Scientist: The target is a DUF1033 family protein from Streptococcus: MYQVVELYGAFEPWWFLDDWKDDIIKVQHYDTFDEAMSAFKKQWTHLRVSHPFYKSRASLLAAFWDTKHQTWCDDCEESLQEYHSLALLKNWEELPEDEHQQQFERRNDPVRPLSACQLKKIG

The starting nanobody, numbered sequentially along its chain, is: QVQLVESGGGSAQPGGSLRLSCAVSGSLDNIVRLGWFRQAPGKQRELVARITTVTGSLNYADSVKGRFTISRDNGWNTVYLQSNSLKPEDSAVYYCNVLKLSSDGSPVTHYWGQGTQVTVSS

Computed backbone of the complex, before any changes:
Amino acid sequence: MYQVVELYGAFEPWWFLDDWKDDIIKVQHYDTFDEAMSAFKKQWTHLRVSHPFYKSRASLLAAFWDTKHQTWCDDCEESLQEYHSLALLKNWEELPEDEHQQQFERRNDPVRPLSACQLKKIG
Amino acid sequence: QVQLVESGGGSAQPGGSLRLSCAVSGSLDNIVRLGWFRQAPGKQRELVARITTVTGSLNYADSVKGRFTISRDNGWNTVYLQSNSLKPEDSAVYYCNVLKLSSDGSPVTHYWGQGTQVTVSS
Repeated sequence: MYQVVELYGAFEPWWFLDDWKDDIIKVQHYDTFDEAMSAFKKQWTHLRVSHPFYKSRASLLAAFWDTKHQTWCDDCEESLQEYHSLALLKNWEELPEDEHQQQFERRNDPVRPLSACQLKKIG
Repeated sequence: QVQLVESGGGSAQPGGSLRLSCAVSGSLDNIVRLGWFRQAPGKQRELVARITTVTGSLNYADSVKGRFTISRDNGWNTVYLQSNSLKPEDSAVYYCNVLKLSSDGSPVTHYWGQGTQVTVSS
């Protein structure tokens, strides 16, 4: 069973923080990888075209954003970048390496240091 | 388009309660998140509470956990914020927020109400 998941929040999808599912805004379930992959490709293309920045991994985890979409975090005392993210998961976990797709290892973002809030949550 | 109208603001004494309501009208398709933000004078607008529709997940700012409860009606036409054990620090304009996913899966859109004032006497 595969899931194509869309997320919206202050953390990219590859961190899998304890509360990462709180950012899920859409879930589609598929019986086969091929069906999930077809749906993932379609949505990846829509998000790529509609956002100026992206980072995408061969593990089929991708984040798309616009720098104008940020949210203030009072606990962090900083503005956080909001990401519209896409994930193809197998049984709600990262894909095994034999299902990774190197053609999706792509990015156009500048290298950025993690924010203080991200370091705290990830670390 | 979505229109949001907040109500239920007003004055309270410390330890008191207020129930805020947000009427959501217009195109309700693809609402993926509803919530409340607040802004006090001289401060940035901050998240207070939110509901994610697909999972039912609830999130609260640390400053309101255990005191505030977000809820909604079955049709997502109304979202509520039950604000108990109010403190002077809770004084702010409270804004209703709706997040919609476009029908083609492209960028999400935030919709905001005009706000309702909550004042807790010091």

Colleague: All structures and binding effects here are computed predictions, not experimental measurements.

Scientist: In the binder's CDR1, R33 hydrogen-bonds to the backbone of target Y8. What does R33M do?

Colleague: It ranks worse than the starting design, which remains the parent. M33 rests against Y8 without that bond. Binder R50 also loses its links to target D22 and D23, and binder N59 its bond to D22, so the cost may extend to neighboring contacts.

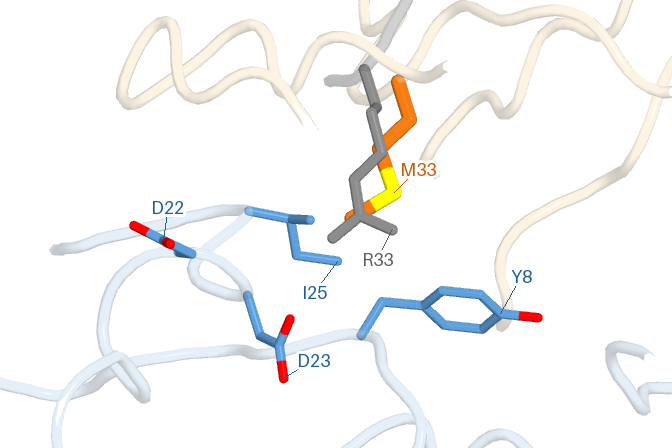
R33M is shown with the old side chain in gray, the new one in orange, and target Y8, D22, D23 and I25 in blue. Dashes in these pictures mark polar contacts in a single prediction; the text goes by what most predictions agree on, which may be fewer bonds.

Scientist: L101 in CDR3 lies against target K26. How does L101I fare?

Colleague: The predicted loss is large. I101 still touches K26, so the contacts don't explain it.

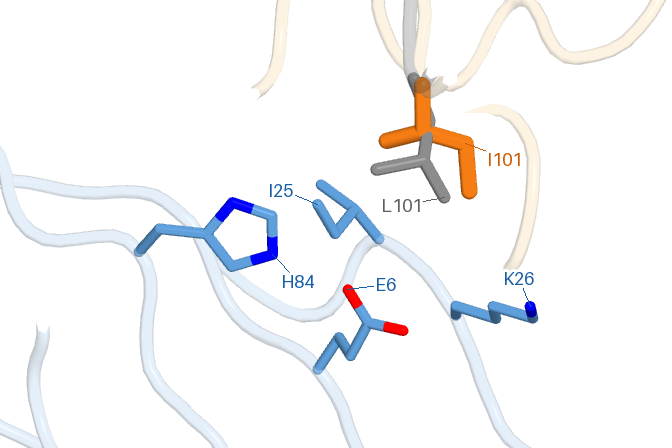
L101I is shown with target E6, I25, K26 and H84.

Scientist: In CDR2, R50 bonds to the backbone of target D22 and forms a salt bridge with D23, while binder N59 touches and hydrogen-bonds to D22. What about R50S with N59S?

Colleague: That candidate underperforms in silico. S50 has no stable partner, S59 only grazes D22, and binder L101 leaves target K26. The serines may lack the reach to hold this acidic patch.

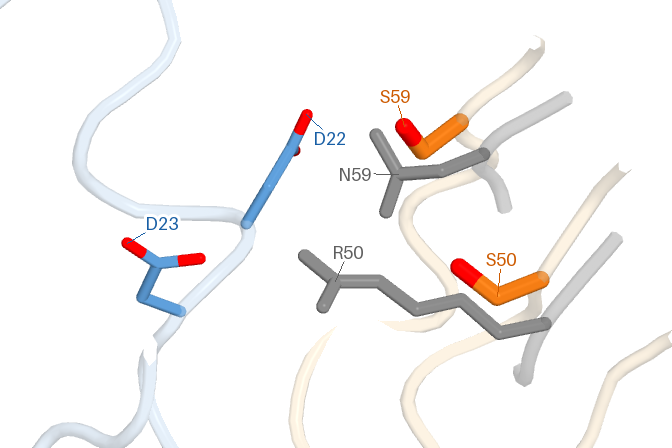
R50S and N59S appear with target D22 and D23.

Scientist: D104 in CDR3 bonds through its backbone to target H46. And D104V?

Colleague: The predicted effect is negative. V104 hardly meets H46. Since the original bond uses the backbone, valine may act by changing the loop's shape.

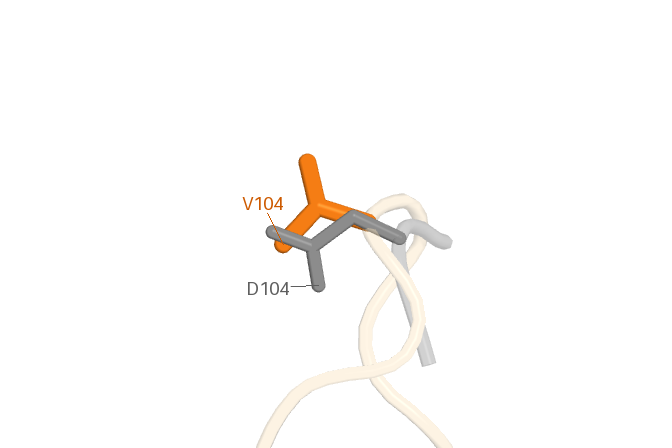
D104V is shown with no target residue near enough to draw.

Scientist: Binder S57 and N59 both touch and hydrogen-bond to target D22. What happens with S57R and N59T?

Colleague: The pair ranks far worse. No reliable binding arrangement emerges, and neither substitution can be singled out.

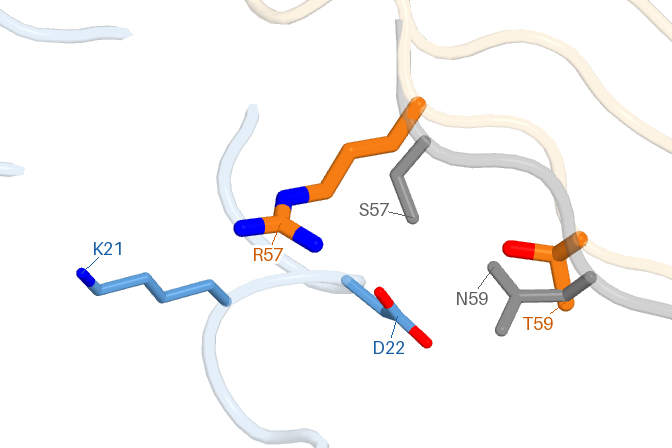
S57R and N59T are drawn with target K21 and D22.

Scientist: What if R50L replaces the arginine that holds target D22 and D23?

Colleague: It gives a predicted loss. L50 makes no lasting contact, binder R33 loses its bond to target Y8, and binder N59 lets go of D22. Leucine offers neither charge nor side-chain hydrogen bonds, which probably matters beside two aspartates.

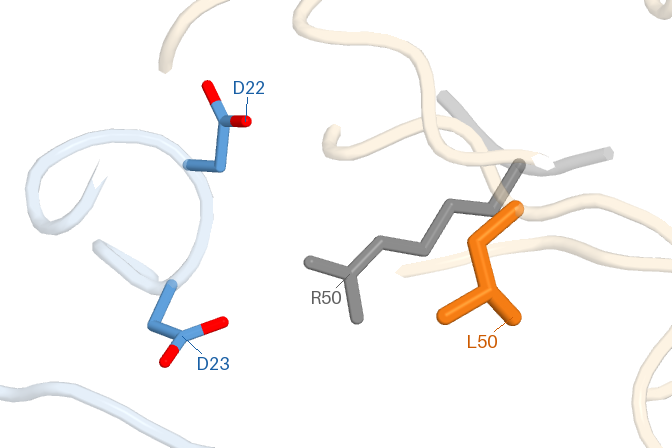
R50L appears with target D22 and D23.

Scientist: Back at binder R33 and its bond to the target's Y8 backbone, how does R33I do?

Colleague: It ranks about level with the parent and isn't kept. I33 nestles against target Y8 and I25, and binder R50 takes up a bond to the Y8 backbone. Binder N59 leaves target D22, while framework E46 shifts from target D74 to W72. The added packing and replacement bond may offset the losses in a way methionine doesn't.

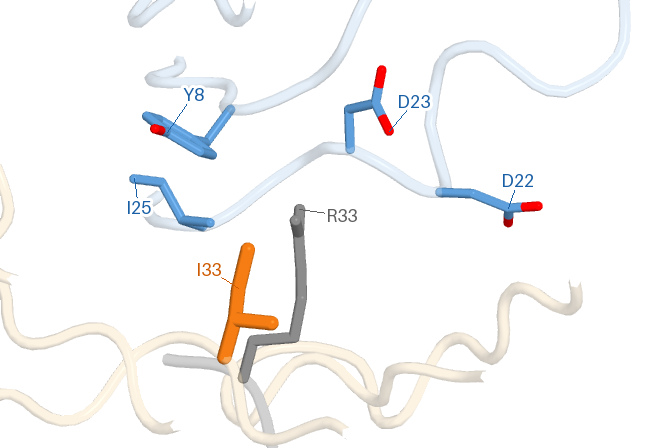
R33I is shown with target Y8, D22, D23 and I25.

Scientist: V32 in CDR1 sits against target I25, and L99 in CDR3 against target Y8. What do V32K and L99K do together?

Colleague: They underperform badly in silico, leaving the binder's placement uncertain. Burying charges against nonpolar parts of the target's strands may be costly, though each lysine's share is unknown.

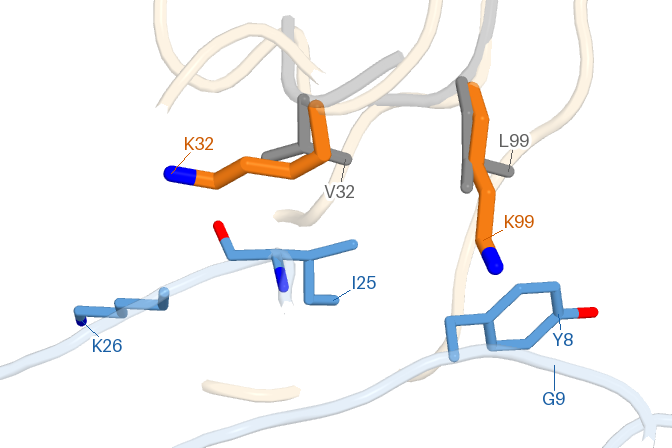
The V32K and L99K variant is laid onto the parent's pose, with target Y8, G9, I25 and K26.

Scientist: How about R50Y, at the binder arginine that engages target D22 and D23?

Colleague: The predicted effect is strongly negative. Y50 hydrogen-bonds to D23, but the salt bridge is gone, as are binder R33's bond to target Y8 and binder N59's hold on D22. A bulky neutral ring seems a poor replacement, though the contacts don't explain why it costs more than leucine.

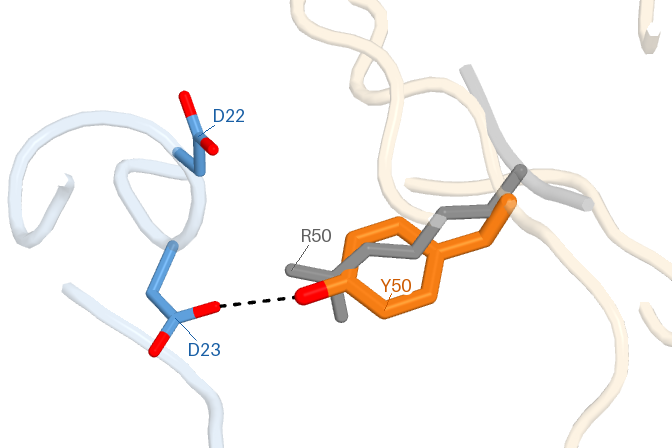
R50Y is drawn with target D22 and D23.

Scientist: V32I adds one carbon to the binder side chain touching target I25. What follows?

Colleague: A large predicted loss. The complex can't be modelled with confidence, so a tight space around V32 is only a guess.

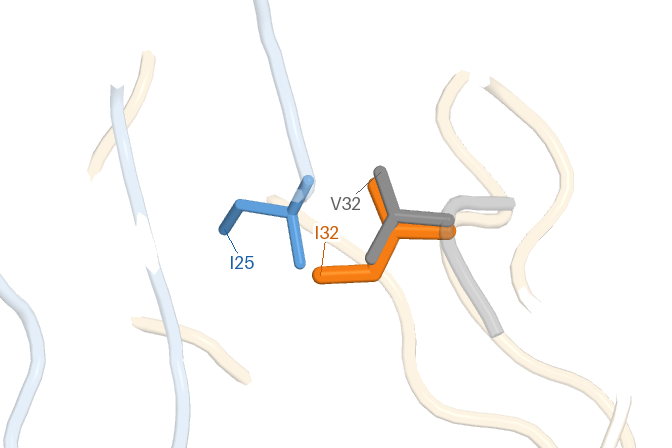
V32I appears with target I25.

Scientist: And R33Y with N59S, where the parent bonds to the target's Y8 backbone and to D22?

Colleague: This candidate ranks much worse. There is no trustworthy pose from which to read a cause.

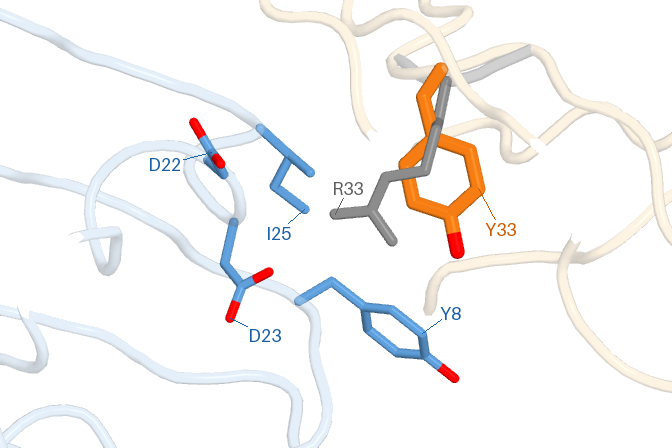
R33Y is shown with target Y8, D22, D23 and I25.

Scientist: Binder L99 and L101 lean on target Y8 and K26, respectively. What about L99F plus L101R?

Colleague: They underperform sharply in silico, and the binding geometry is unresolved. Phenylalanine might crowd Y8, or arginine might repel K26, but neither effect is isolated.

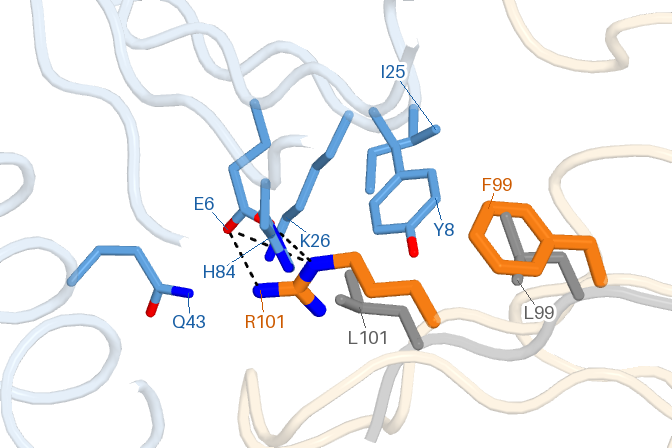
L99F and L101R are drawn with target residues including Y8, I25 and K26.

Scientist: What does R50F do in place of the arginine bound to target D22 and D23?

Colleague: It ranks worse. F50 only brushes both aspartates, binder R33 loses its bond to target Y8, and binder N59 no longer packs against D22. Like serine, leucine and tyrosine, phenylalanine lacks arginine's charged, hydrogen-bonding tip, which this patch appears to favor.

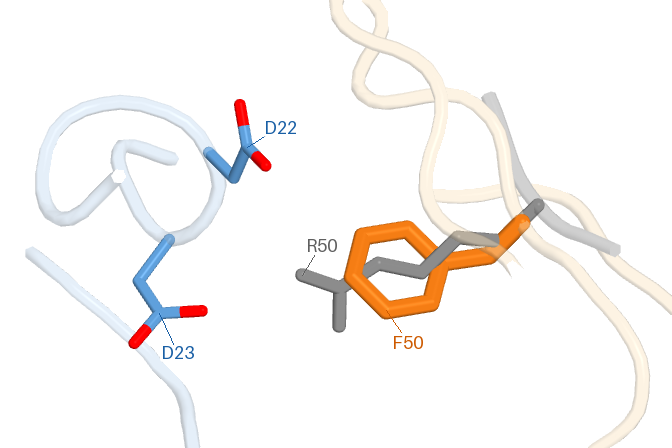
R50F appears with target D22 and D23.

Scientist: P107 in CDR3 rests on target S50 and H51. How does P107S fare?

Colleague: It outperforms the parent in silico by a wide margin and becomes the new parent. S107 itself only skims target H84, but its neighbors gain hydrogen bonds: the D104 backbone to target Q43, the G105 backbone to target H84, and S106 to target S50. Removing proline's ring probably frees the loop to settle against the target.

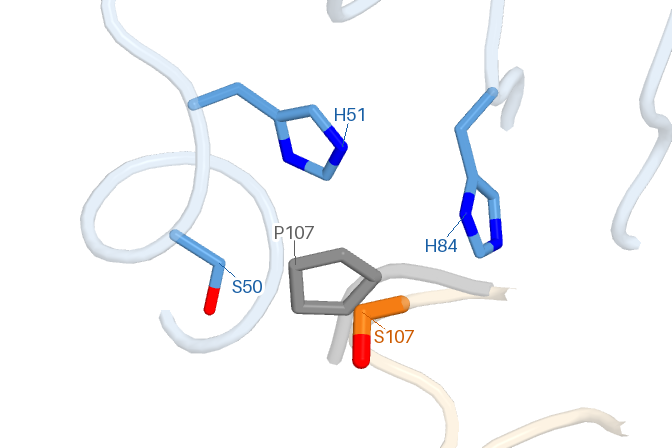
P107S is shown with target S50, H51 and H84.

Scientist: In CDR2, T52 bonds to the backbone of target D22, and T55 touches target I24. What do T52N and T55I bring?

Colleague: A predicted gain, so both join P107S in the parent. N52 bonds to the backbones of both D22 and I24, while I55 lies against target K21 and I24. Binder R33 adds a salt bridge to target D23, though binder S57 loses its packing on D22. Asparagine's amide and isoleucine's larger nonpolar surface may each help, but the credit belongs to the pair.

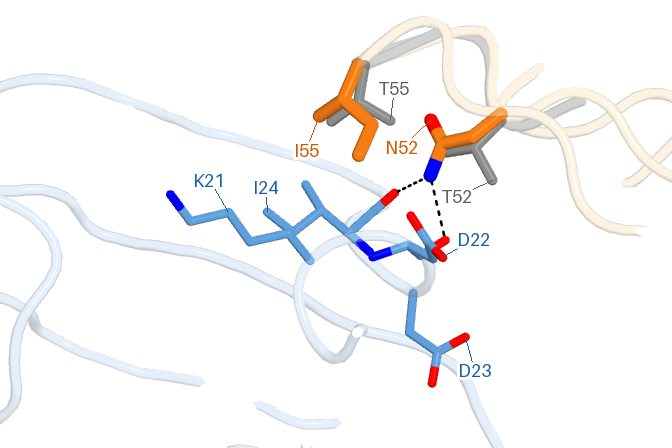
T52N and T55I are drawn with target K21, D22, D23 and I24.

Scientist: Binder S57 hydrogen-bonds to target D22, and the backbone of binder G105 to target Q43 and H84. What about S57P with G105Q?

Colleague: That ranks far worse than the parent. P57 touches D22 without the bond. Q105 keeps the Q43 link and both touches and bonds to target K26, but loses H84, while the binder's D104 backbone gains a bond to target H46. In CDR2, R50 loses its bond to D22, N59 its packing there, and I55 its contact with target K21. Proline may distort CDR2, or CDR3 may need glycine's flexibility.

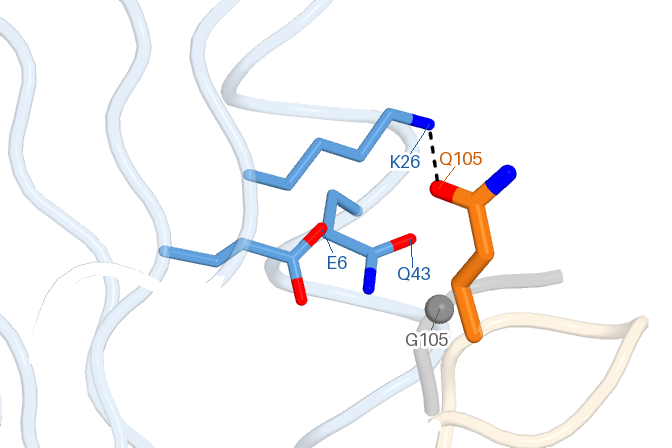
G105Q appears with target E6, K26 and Q43.

Scientist: Binder S107 makes only glancing contact with target H84. And S107Y?

Colleague: The predicted effect is about neutral, so serine stays. Y107 also scarcely reaches H84, which fits the idea that the earlier gain comes from removing proline.

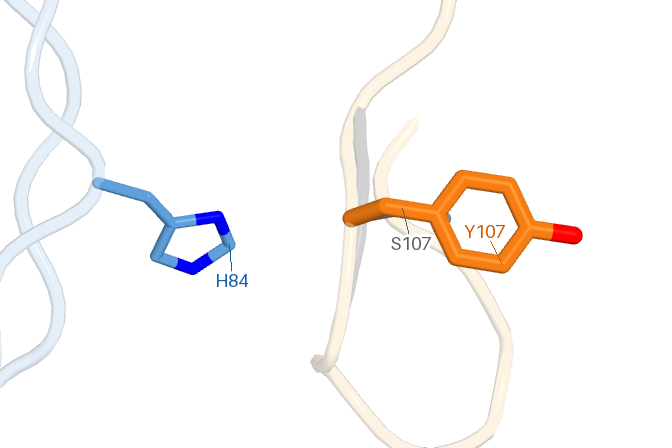
S107Y is shown with target H84.

Scientist: Binder N59 touches and hydrogen-bonds to target D22. What does N59S do alone?

Colleague: The ranking is essentially unchanged, and the parent keeps asparagine. S59 retains the bond without the packing. This suggests that R50S and R33Y drive the losses in their pairings with N59S, although those candidates have a different parent.

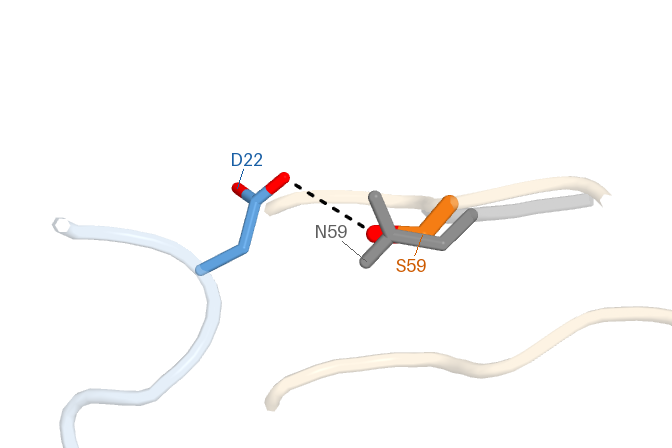
N59S is drawn with target D22.

Scientist: Which design is best overall?

Colleague: The one carrying T52N, T55I and P107S, which ranks far better than the start and has a confidently predicted interface: QVQLVESGGGSAQPGGSLRLSCAVSGSLDNIVRLGWFRQAPGKQRELVARINTVIGSLNYADSVKGRFTISRDNGWNTVYLQSNSLKPEDSAVYYCNVLKLSSDGSSVTHYWGQGTQVTVSS

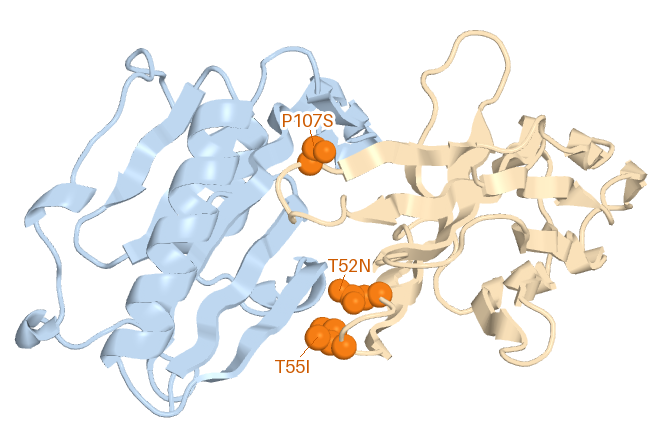
The whole final complex shows the target in pale blue and the binder in pale orange, with side chains that differ from the start as orange spheres.

Scientist: What does this target want from a binder?

Colleague: The predictions favor positive charge and hydrogen-bond donors around target D22 and D23. Binder R50 is central, supported by R33, N52, S57 and N59. Serine is tolerated at 59, as is isoleucine at 33 in the starting design.

Beside that patch, they favor aliphatic side chains: binder V32 and V54 on target I25, binder I55 on target K21 and I24, binder L101 on target I25 and K26, and binder V108 on target Y8. Shape seems to matter, since even V32I and L101I bring large predicted losses.

In CDR3, they favor a backbone free to reach target Q43 and H84, with serine or tyrosine at 107 in place of proline. They argue against replacing R50, and against R33M and D104V. On evidence from pairs only, they also disfavor lysines at 32 and 99, phenylalanine at 99 with arginine at 101, arginine at 57 with threonine at 59, and proline at 57 with glutamine at 105.